# A nanobody against a bacterial DNA-binding response regulator

The surface this nanobody covers on its target, a bacterial DNA-binding response regulator, combines a helical stretch with neighbouring loops and mixes charged and nonpolar side chains. All structures here are computed, and every effect on binding is a prediction drawn from a modelled interface, not a measurement.

Target sequence: MLKKEMDGLEYQNLKINPLEQTVYYFGEEIPLTNREFQLLYLLLKYQGQVFSKRQIYEQITEDGERVDYHTVEITISRIRKKLEAYSGRTDFIITIRGRGYKFRK

Starting nanobody: QVQLQESGGGLVQPGGSLRLSCAASGSTSSIRLMGWYRQPPGKQREWVATIFSSGRTIYADSVKGRFAISRDNAKNTVYLQMNDLKPEDTAVYYCNAYTRGSESWGQGTQVTVSS

Backbone model:
């Protein structure tokens, strides 16, 4: 899985480098775990698309890995806390009540 | 592995000033940023300000121009200078530190701005 799907993503001053698994905001690296990175990358890659917890789970877990769906909620919470600490913003990942999560437009 | 202790809270009149302190101990060389959060009565915690290891600072809109975050590296202490205080600044103020992959919180210090 190399090609264009691994190209960098950018939203305003949030920059994601999937090959290095790094995220920057205004040049400050936001250290993420592998799971946090993959979740953030998924949402930004499909900006504006709503993903359910199950869809996120299926996209960010490896074959044979068995984790609780609550891991998705915990991972989202950790990403939000880090984005707030590094950017002062809480509006990157939006909860769509009863449906799931998306990266804002 | 990082312990944080806030101090400097208290009761102040509107328009007054306070300086909060947050002393860090333990594995302080691993800290990437420190910040201040506050929890107003009956409300959720909200972010106030961040200072990065580079020295760069960012602020919530509600406090820009009134609050200043700074750091004394020799003392491993971060300060929040709060000027022109308003009743809406009443909250428990928490210090926070992020390392690579973890976070630490202080116990909080009460700030009350009463007319």
């Amino acid at each position: 899985m190399l090609k264009k799907e691994m190209d960098g993503l950018e939203y305003q001053n949030l920059k994601i480098n999937p090959l290095e698994q790094t995220v920057y905001y205004f040049g400050e690296e936001i250290p993420l775990t592998n799971r946090e990175f993959q979740l953030l990358y998924l949402l930004l890659k499909y900006q504006g698309q709503v993903f359910s917890k199950r869809q996120i789970y299926e996209q960010i877990t490896e074959d044979g890995e068995r984790v609780d769906y609550h891991t998705v909620e915990i991972t989202i919470s950790r990403i939000r806390k880090k984005l707030e600490a590094y950017s002062g913003r809480t509006d990157f990942i939006i909860t769509i009540r009863g449906r799931g999560y998306k990266f804002r437009k | 592995q990082v312990q944080l202790q806030e101090s400097g809270g208290g009761l102040v009149q509107p328009g007054g000033s306070l300086r909060l302190s947050c002393a860090a101990s333990g594995s302080t060389s691993s800290i990437r940023l420190m910040g201040w959060y506050r929890q107003p009565p009956g409300k959720q915690r909200e972010w106030v300000a961040t200072i990065f290891s580079s020295g760069r600072t960012i602020y919530a809109d509600s406090v820009k121009g009134r609050f200043a975050i700074s750091r004394d590296n020799a003392k491993n202490t971060v300060y929040l200078q709060m000027n022109d205080l308003k009743p809406e600044d009443t909250a428990v103020y928490y210090c926070n530190a992020y390392t690579r992959g973890s976070e630490s919180w202080g116990q909080g210090t009460q700030v009350t701005v009463s007319s």

Numbering runs sequentially along each chain, without an antibody scheme. Every mutation is in the nanobody, and each candidate is compared with the baseline, the best design so far.

## 1. What does p.Leu33Gln do?

This mutation makes a nonpolar CDR1 residue polar. The starting design has no reliable pose, so Leu33 has no known partner. The candidate is inferior by the score and is dropped. Its placement is also uncertain, leaving no contacts to explain the result.

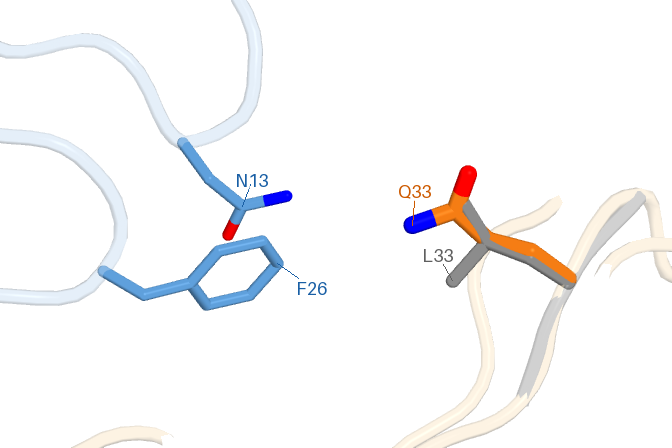
Close-up of p.Leu33Gln near target Asn13 and Phe26, with the old binder laid onto the new pose, the old side chain gray, the new one orange and target residues blue. Each close-up shows one of several predicted models, with close polar atoms joined by dashes; the description keeps to bonds found in a majority of the models.

## 2. How do p.Phe52Trp and p.Ser54Thr fare together?

Both enlarge CDR2 side chains whose partners are still undefined. The pair is predicted to be deleterious. The nanobody remains without a settled position, so the cause is unclear.

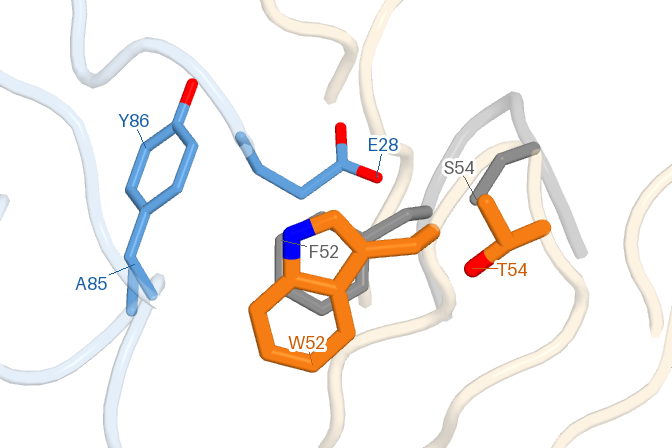
Close-up of p.Phe52Trp and p.Ser54Thr with target Glu28, Ala85 and Tyr86.

## 3. What follows from p.Thr50Lys and p.Tyr98Thr?

CDR2 gains a positive charge and CDR3 gives up an aromatic ring, at positions with no established contacts. The result is a predicted loss. Again no dependable pose emerges to show why, and the starting design remains the baseline.

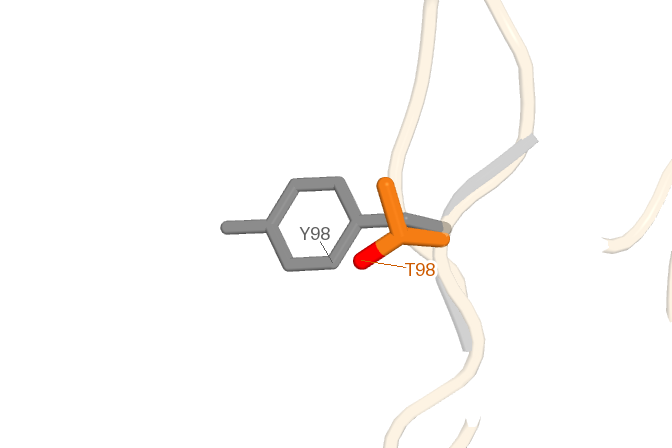
Close-up of p.Tyr98Thr, with the old binder laid onto the new pose and no target residue near enough to draw.

## 4. What happens with p.Tyr98Trp?

Tyr98 in CDR3, still without a defined partner, takes a larger ring system. The predicted gain is large, and this candidate becomes the baseline.

The nanobody now has a credible pose, with Trp98 resting against target Lys81, Lys82 and Ala85. Lysines have long hydrocarbon stems, and the broad indole probably covers this helical patch better than tyrosine or threonine can.

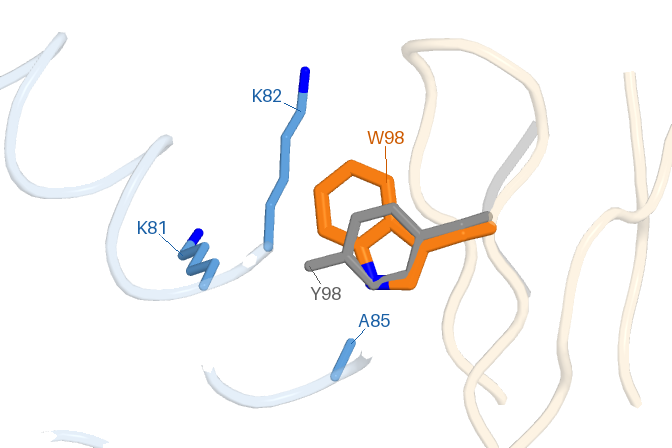
Close-up of p.Tyr98Trp with target Lys81, Lys82 and Ala85.

## 5. How does CDR2 respond to p.Ser54Thr and p.Arg56Val?

Ser54 only grazes target Glu28, while Arg56 brushes target Phe26 and Glu28. Replacing them is predicted to destabilize the complex greatly. The pose becomes unreliable. Removing a positive charge beside a glutamate may matter, though such light contacts hardly explain so large an effect.

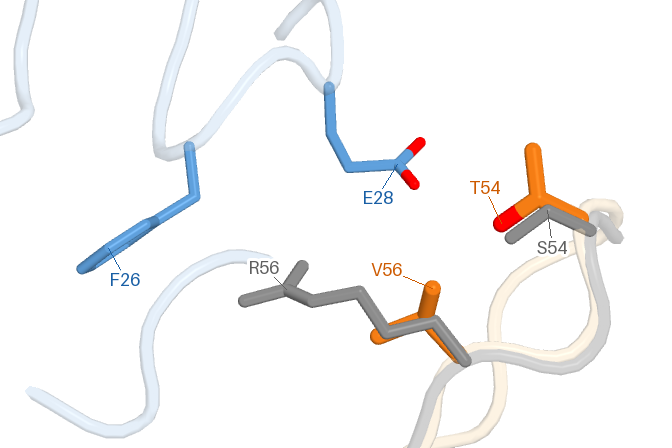
Close-up of p.Arg56Val and p.Ser54Thr near target Phe26 and Glu28, with the candidate laid onto the earlier pose.

## 6. What do p.Thr50Arg and p.Ser54Arg bring?

Thr50 hydrogen-bonds to the backbone of target Ala85, and Ser54 lies at the edge of target Glu28. With arginine at both positions, the candidate is far inferior by the score.

Arg50 keeps the bond and packs against Ala85, but Arg54 forms no salt bridge. Nanobody Arg56 settles against target Phe26, while Leu33 loses target Ala85. The long side chains may crowd the interface.

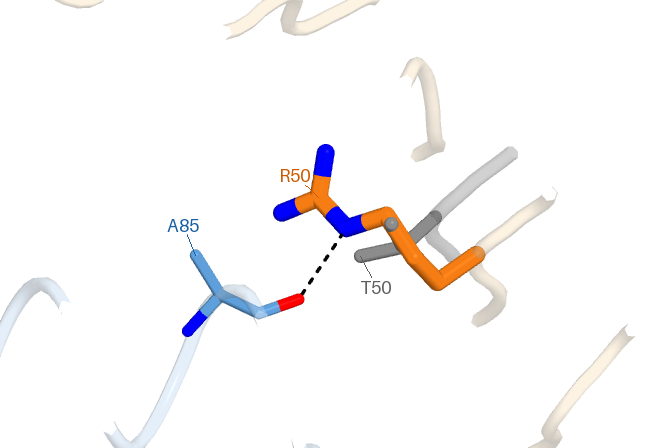
Close-up of p.Thr50Arg with target Ala85.

## 7. What is the effect of p.Phe52Tyr and p.Ser54Tyr?

Phe52 lies against target Glu28 and Tyr86, and Ser54 just reaches Glu28. A large predicted loss follows. The nanobody can no longer be placed with confidence, perhaps because the added hydroxyl or the extra ring does not fit.

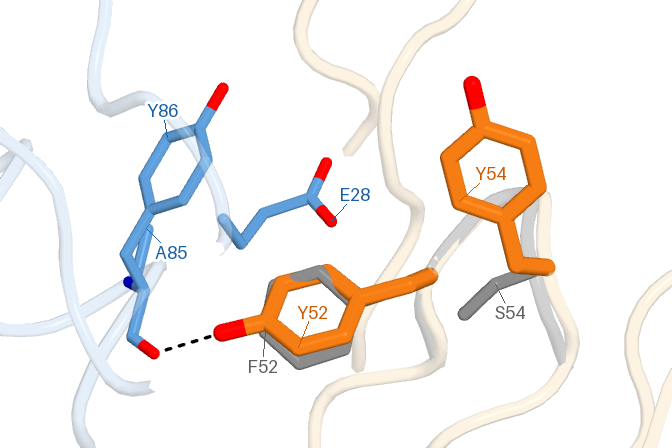
Close-up of p.Phe52Tyr and p.Ser54Tyr with target Glu28, Ala85 and Tyr86.

## 8. How does the pair p.Phe52Thr and p.Ile58Asn compare?

Polar residues replace Phe52, which contacts target Glu28 and Tyr86, and Ile58, which contacts target Ser87. The combination is predicted to be deleterious.

Thr52 hydrogen-bonds to Glu28 but leaves Tyr86. Asn58 bonds to the Tyr86 backbone and touches target Ser87 and Gly88. Other contacts shift, with Trp98 losing target Ala85. The new polar bonds may not repay the lost nonpolar packing.

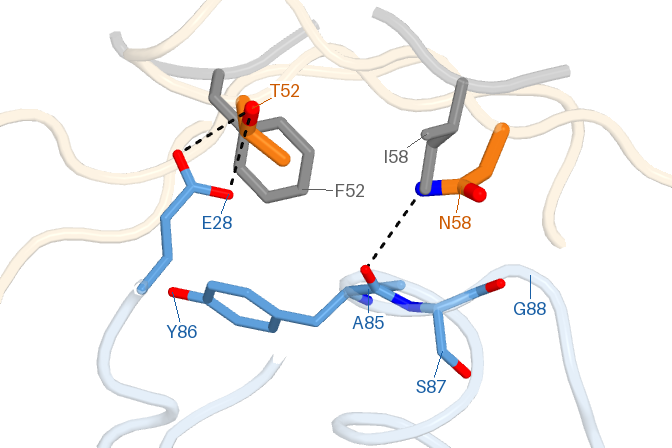
Close-up of p.Ile58Asn and p.Phe52Thr with target Glu28 and Ala85 through Gly88.

## 9. What do p.Arg32Met and p.Leu33Thr do in CDR1?

Arg32 skims target Tyr86, and Leu33 sits against target Ala85 and Tyr86. The mutations are predicted to be strongly destabilizing, so the baseline stands. No trustworthy pose remains. Threonine may cover this nonpolar spot poorly, but the lost charge could also contribute.

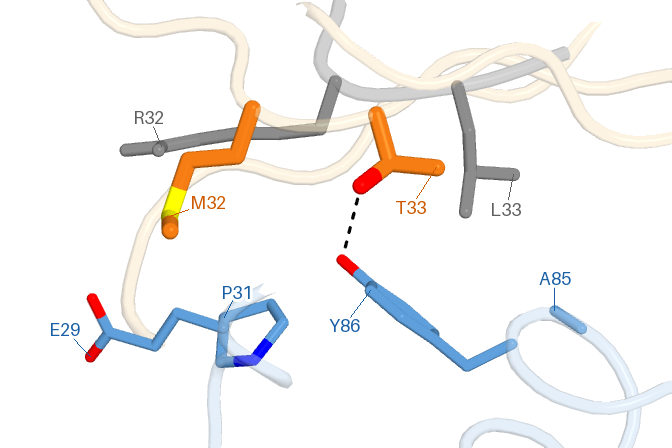
Close-up of p.Arg32Met and p.Leu33Thr with target Glu29, Pro31, Ala85 and Tyr86.

## 10. What comes of p.Phe52Thr with p.Gly101Asp?

Phe52 contacts target Glu28 and Tyr86, while Gly101 in CDR3 hydrogen-bonds through its backbone to target Arg78. This candidate is superior by the score, and both mutations enter the baseline.

Thr52 bonds to Glu28 while staying against Tyr86. Nanobody Ser54 and Arg56 add hydrogen bonds to Glu28 and the Tyr86 backbone respectively, though some packing on target Ala85 and Ser87 is lost. Asp101 keeps the backbone bond, and its charge may suit the basic helix. Neither mutation is tested alone, so the credit cannot be divided.

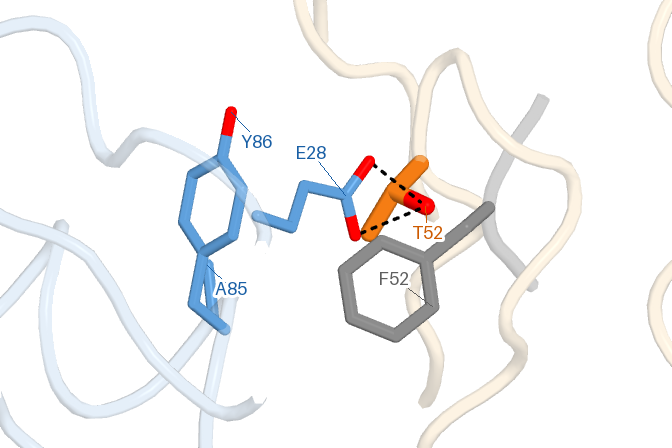
Close-up of p.Phe52Thr with target Glu28, Ala85 and Tyr86.

## 11. How do p.Thr52Ser and p.Asp101Asn perform?

Thr52 bonds to target Glu28 and packs against it and Tyr86. Asp101 holds target Arg78 through its backbone. Removing a methyl group and a charge gives a predicted loss.

Ser52 keeps the bond without the packing, Asn101 merely grazes target Thr33, and Trp98 also lets go of Arg78. Either the thinner packing or the looser hold on the helix could be responsible.

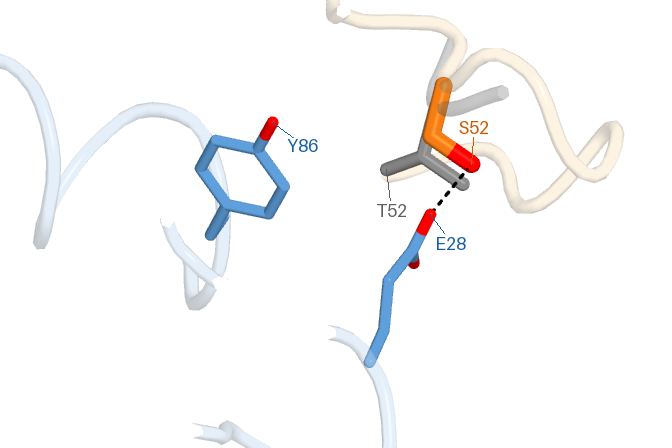
Close-up of p.Thr52Ser with target Glu28 and Tyr86.

## 12. What changes with p.Ser53Tyr and p.Arg56Trp?

Ser53 lightly touches target Glu28. Arg56 now forms a salt bridge with Glu28 and bonds to the target's Tyr86 backbone. The exchange is predicted to be neutral and is not kept.

Tyr53 finds no lasting partner, while Trp56 spreads over target Tyr25, Phe26 and Glu28. Aromatic packing plausibly makes up for the lost polar bonds.

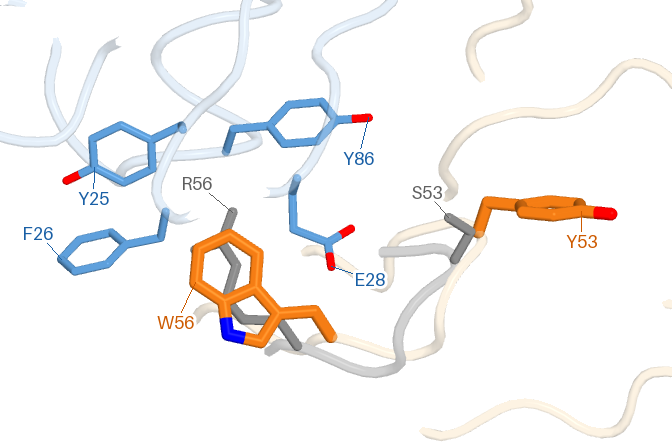
Close-up of p.Arg56Trp and p.Ser53Tyr with target Tyr25, Phe26, Glu28 and Tyr86.

## 13. What results from p.Thr50Val and p.Ile58Trp?

Thr50 touches target Ala85 and bonds to its backbone, and Ile58 leans on target Tyr86. The pair is predicted to be highly deleterious. The pose is no longer dependable. Valine lacks threonine's bonding hydroxyl and tryptophan may be too bulky, but their effects cannot be separated.

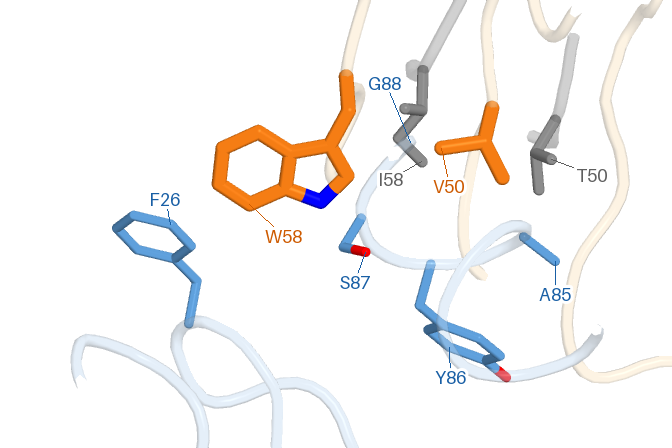
Close-up of p.Ile58Trp and p.Thr50Val with target Phe26 and Ala85 through Gly88.

## 14. How do p.Ile58Leu and p.Trp98Arg affect the interface?

Ile58 contacts target Tyr86, and Trp98 now covers target Arg78, Lys81 and Lys82. The mutations are predicted to destabilize the complex.

Leu58 retains Tyr86 and adds target Ser87, whereas Arg98 packs only against target Ala85. Some CDR2 contacts also disappear. The likelier cause is exchanging a broad ring for a positive charge beside an already positive patch.

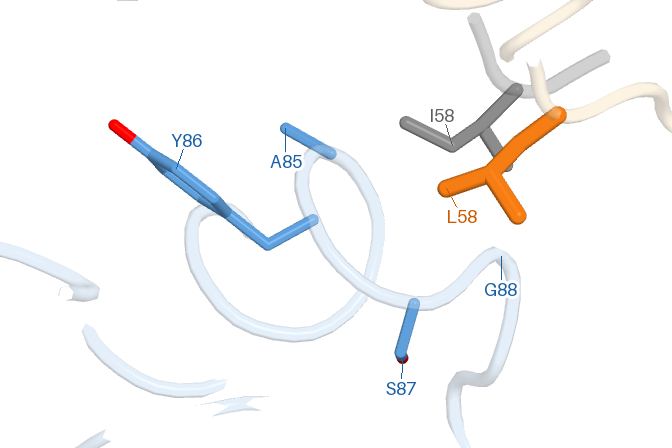
Close-up of p.Ile58Leu with target Ala85, Tyr86, Ser87 and Gly88.

## 15. What does p.Arg32Lys do alone?

In this baseline, Arg32 forms a salt bridge with target Glu29 and rests on target Pro31. The score is essentially unchanged, and arginine stays. Lys32 keeps the Pro31 contact without the bridge, suggesting that this ion pair contributes little.

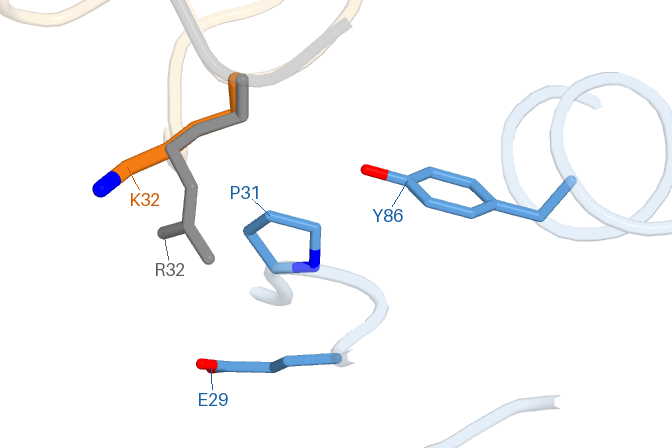
Close-up of p.Arg32Lys with target Glu29, Pro31 and Tyr86.

## 16. What about p.Arg56Pro with p.Ile58Leu?

Arg56 engages target Glu28 and the Tyr86 backbone, and Ile58 touches Tyr86. Here the predicted loss is large. The pose becomes uncertain. Leu58 is compatible with a pose in candidate 14, so suspicion falls on proline, which removes arginine's reach and constrains the backbone.

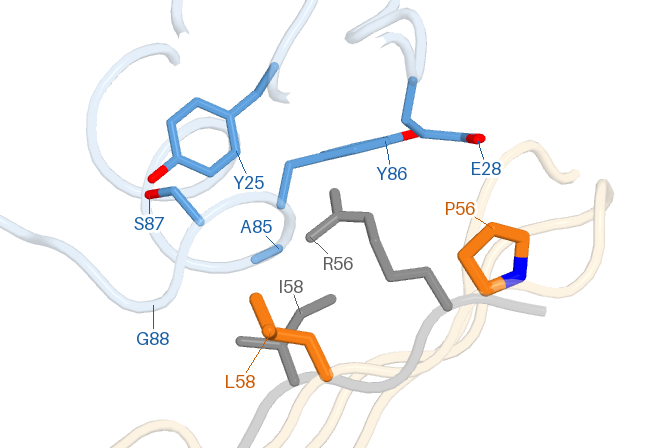
Close-up of p.Ile58Leu and p.Arg56Pro with target Tyr25, Glu28 and Ala85 through Gly88.

## 17. How does p.Arg32Lys combine with p.Ser54Asp?

Arg32 contacts target Glu29 and Pro31, while Ser54 hydrogen-bonds to target Glu28 through backbone and side chain. The candidate is inferior by the score.

Lys32 again keeps only Pro31. Asp54 retains the backbone bond but puts a negative charge beside Glu28. Since p.Arg32Lys alone is neutral, this repulsion is the probable cause.

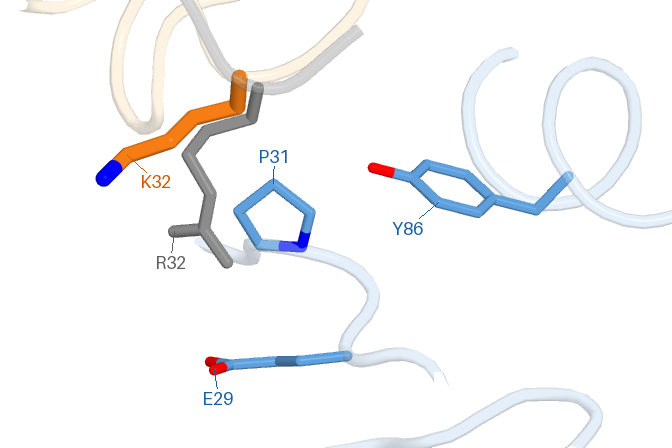
Close-up of p.Arg32Lys with target Glu29, Pro31 and Tyr86.

## 18. What do p.Leu33Phe and p.Thr52Phe do together?

Leu33 touches target Tyr86. Thr52, which reverts to the starting residue, bonds to target Glu28 and contacts Tyr86. The pair is predicted to be beneficial and becomes the baseline.

Phe33 spans target Pro31, Ala85 and Tyr86, and Phe52 lies against Glu28 and Tyr86. Several polar links go, including a salt bridge from nanobody Arg100 to target Glu29. Fuller aromatic packing around Tyr86 probably outweighs them, though neither ring can be credited alone.

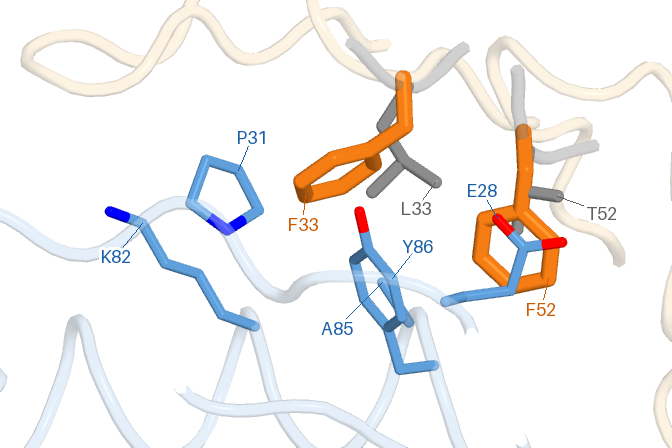
Close-up of p.Leu33Phe and p.Thr52Phe with target Glu28, Pro31, Lys82, Ala85 and Tyr86.

## 19. What is the effect of p.Phe52Arg and p.Arg100Asp?

Phe52 contacts target Glu28 and Tyr86. Arg100 in CDR3 runs along target Pro31, Leu32 and Thr33, and its backbone bonds to target Lys82. The outcome is a predicted loss, so neither mutation is kept.

Arg52 gains a salt bridge with Glu28 and still touches Tyr86, but Asp100 keeps only the backbone bond. Nanobody Arg32, Thr50 and Ile58 also lose contacts. The new bridge apparently cannot offset these losses.

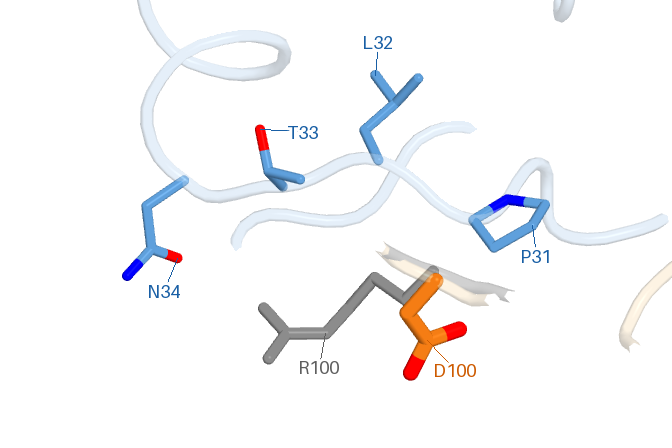
Close-up of p.Arg100Asp with target Pro31, Leu32, Thr33 and Asn34.

## Which design comes out best?

Candidate 18 does. It differs from the start by p.Leu33Phe, p.Tyr98Trp and p.Gly101Asp, is far superior by the score, and has a confidently predicted interface.

Final nanobody: QVQLQESGGGLVQPGGSLRLSCAASGSTSSIRFMGWYRQPPGKQREWVATIFSSGRTIYADSVKGRFAISRDNAKNTVYLQMNDLKPEDTAVYYCNAWTRDSESWGQGTQVTVSS

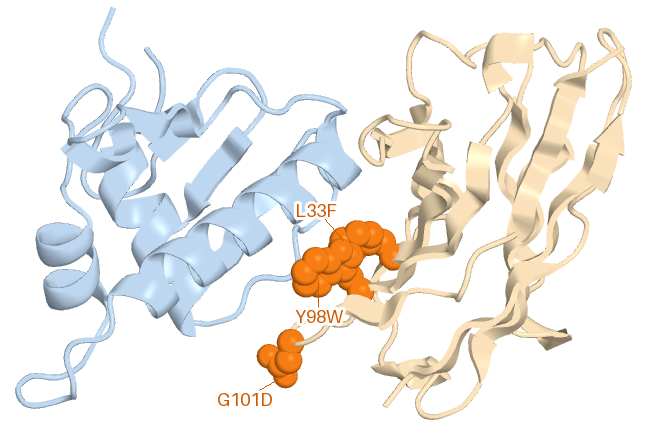
The whole final complex, with the target pale blue, the nanobody pale orange and side chains that differ from the start as orange spheres.

## What does this target want from a binder?

On the target's basic helix, the predictions favor tryptophan at nanobody position 98, across Arg78, Lys81 and Lys82. This is the only gain traced to a single mutation. Nanobody Asp101 and Glu103 flank it, with a backbone bond to Arg78 and a salt bridge to Lys81 respectively.

Around target Ala85 and Tyr86, they favor nonpolar packing from Phe33, Phe52 and Ile58, with a small hydrogen-bonding residue at 50. Threonine can also serve at 52. Framework Trp47 extends the interface to target Glu84 and Gly88.

Along the target's loop, they favor long side chains: arginine at 100, arginine or lysine at 32, and arginine or possibly tryptophan at 56. Small, neutral Ser54 suits target Glu28.

The predictions argue against a negative charge at 54, a positive one at 98, proline at 56, and small or polar residues at 33, although most of that evidence comes from paired mutations. Added hydrogen bonds or salt bridges do not reliably help when they come at the cost of packing.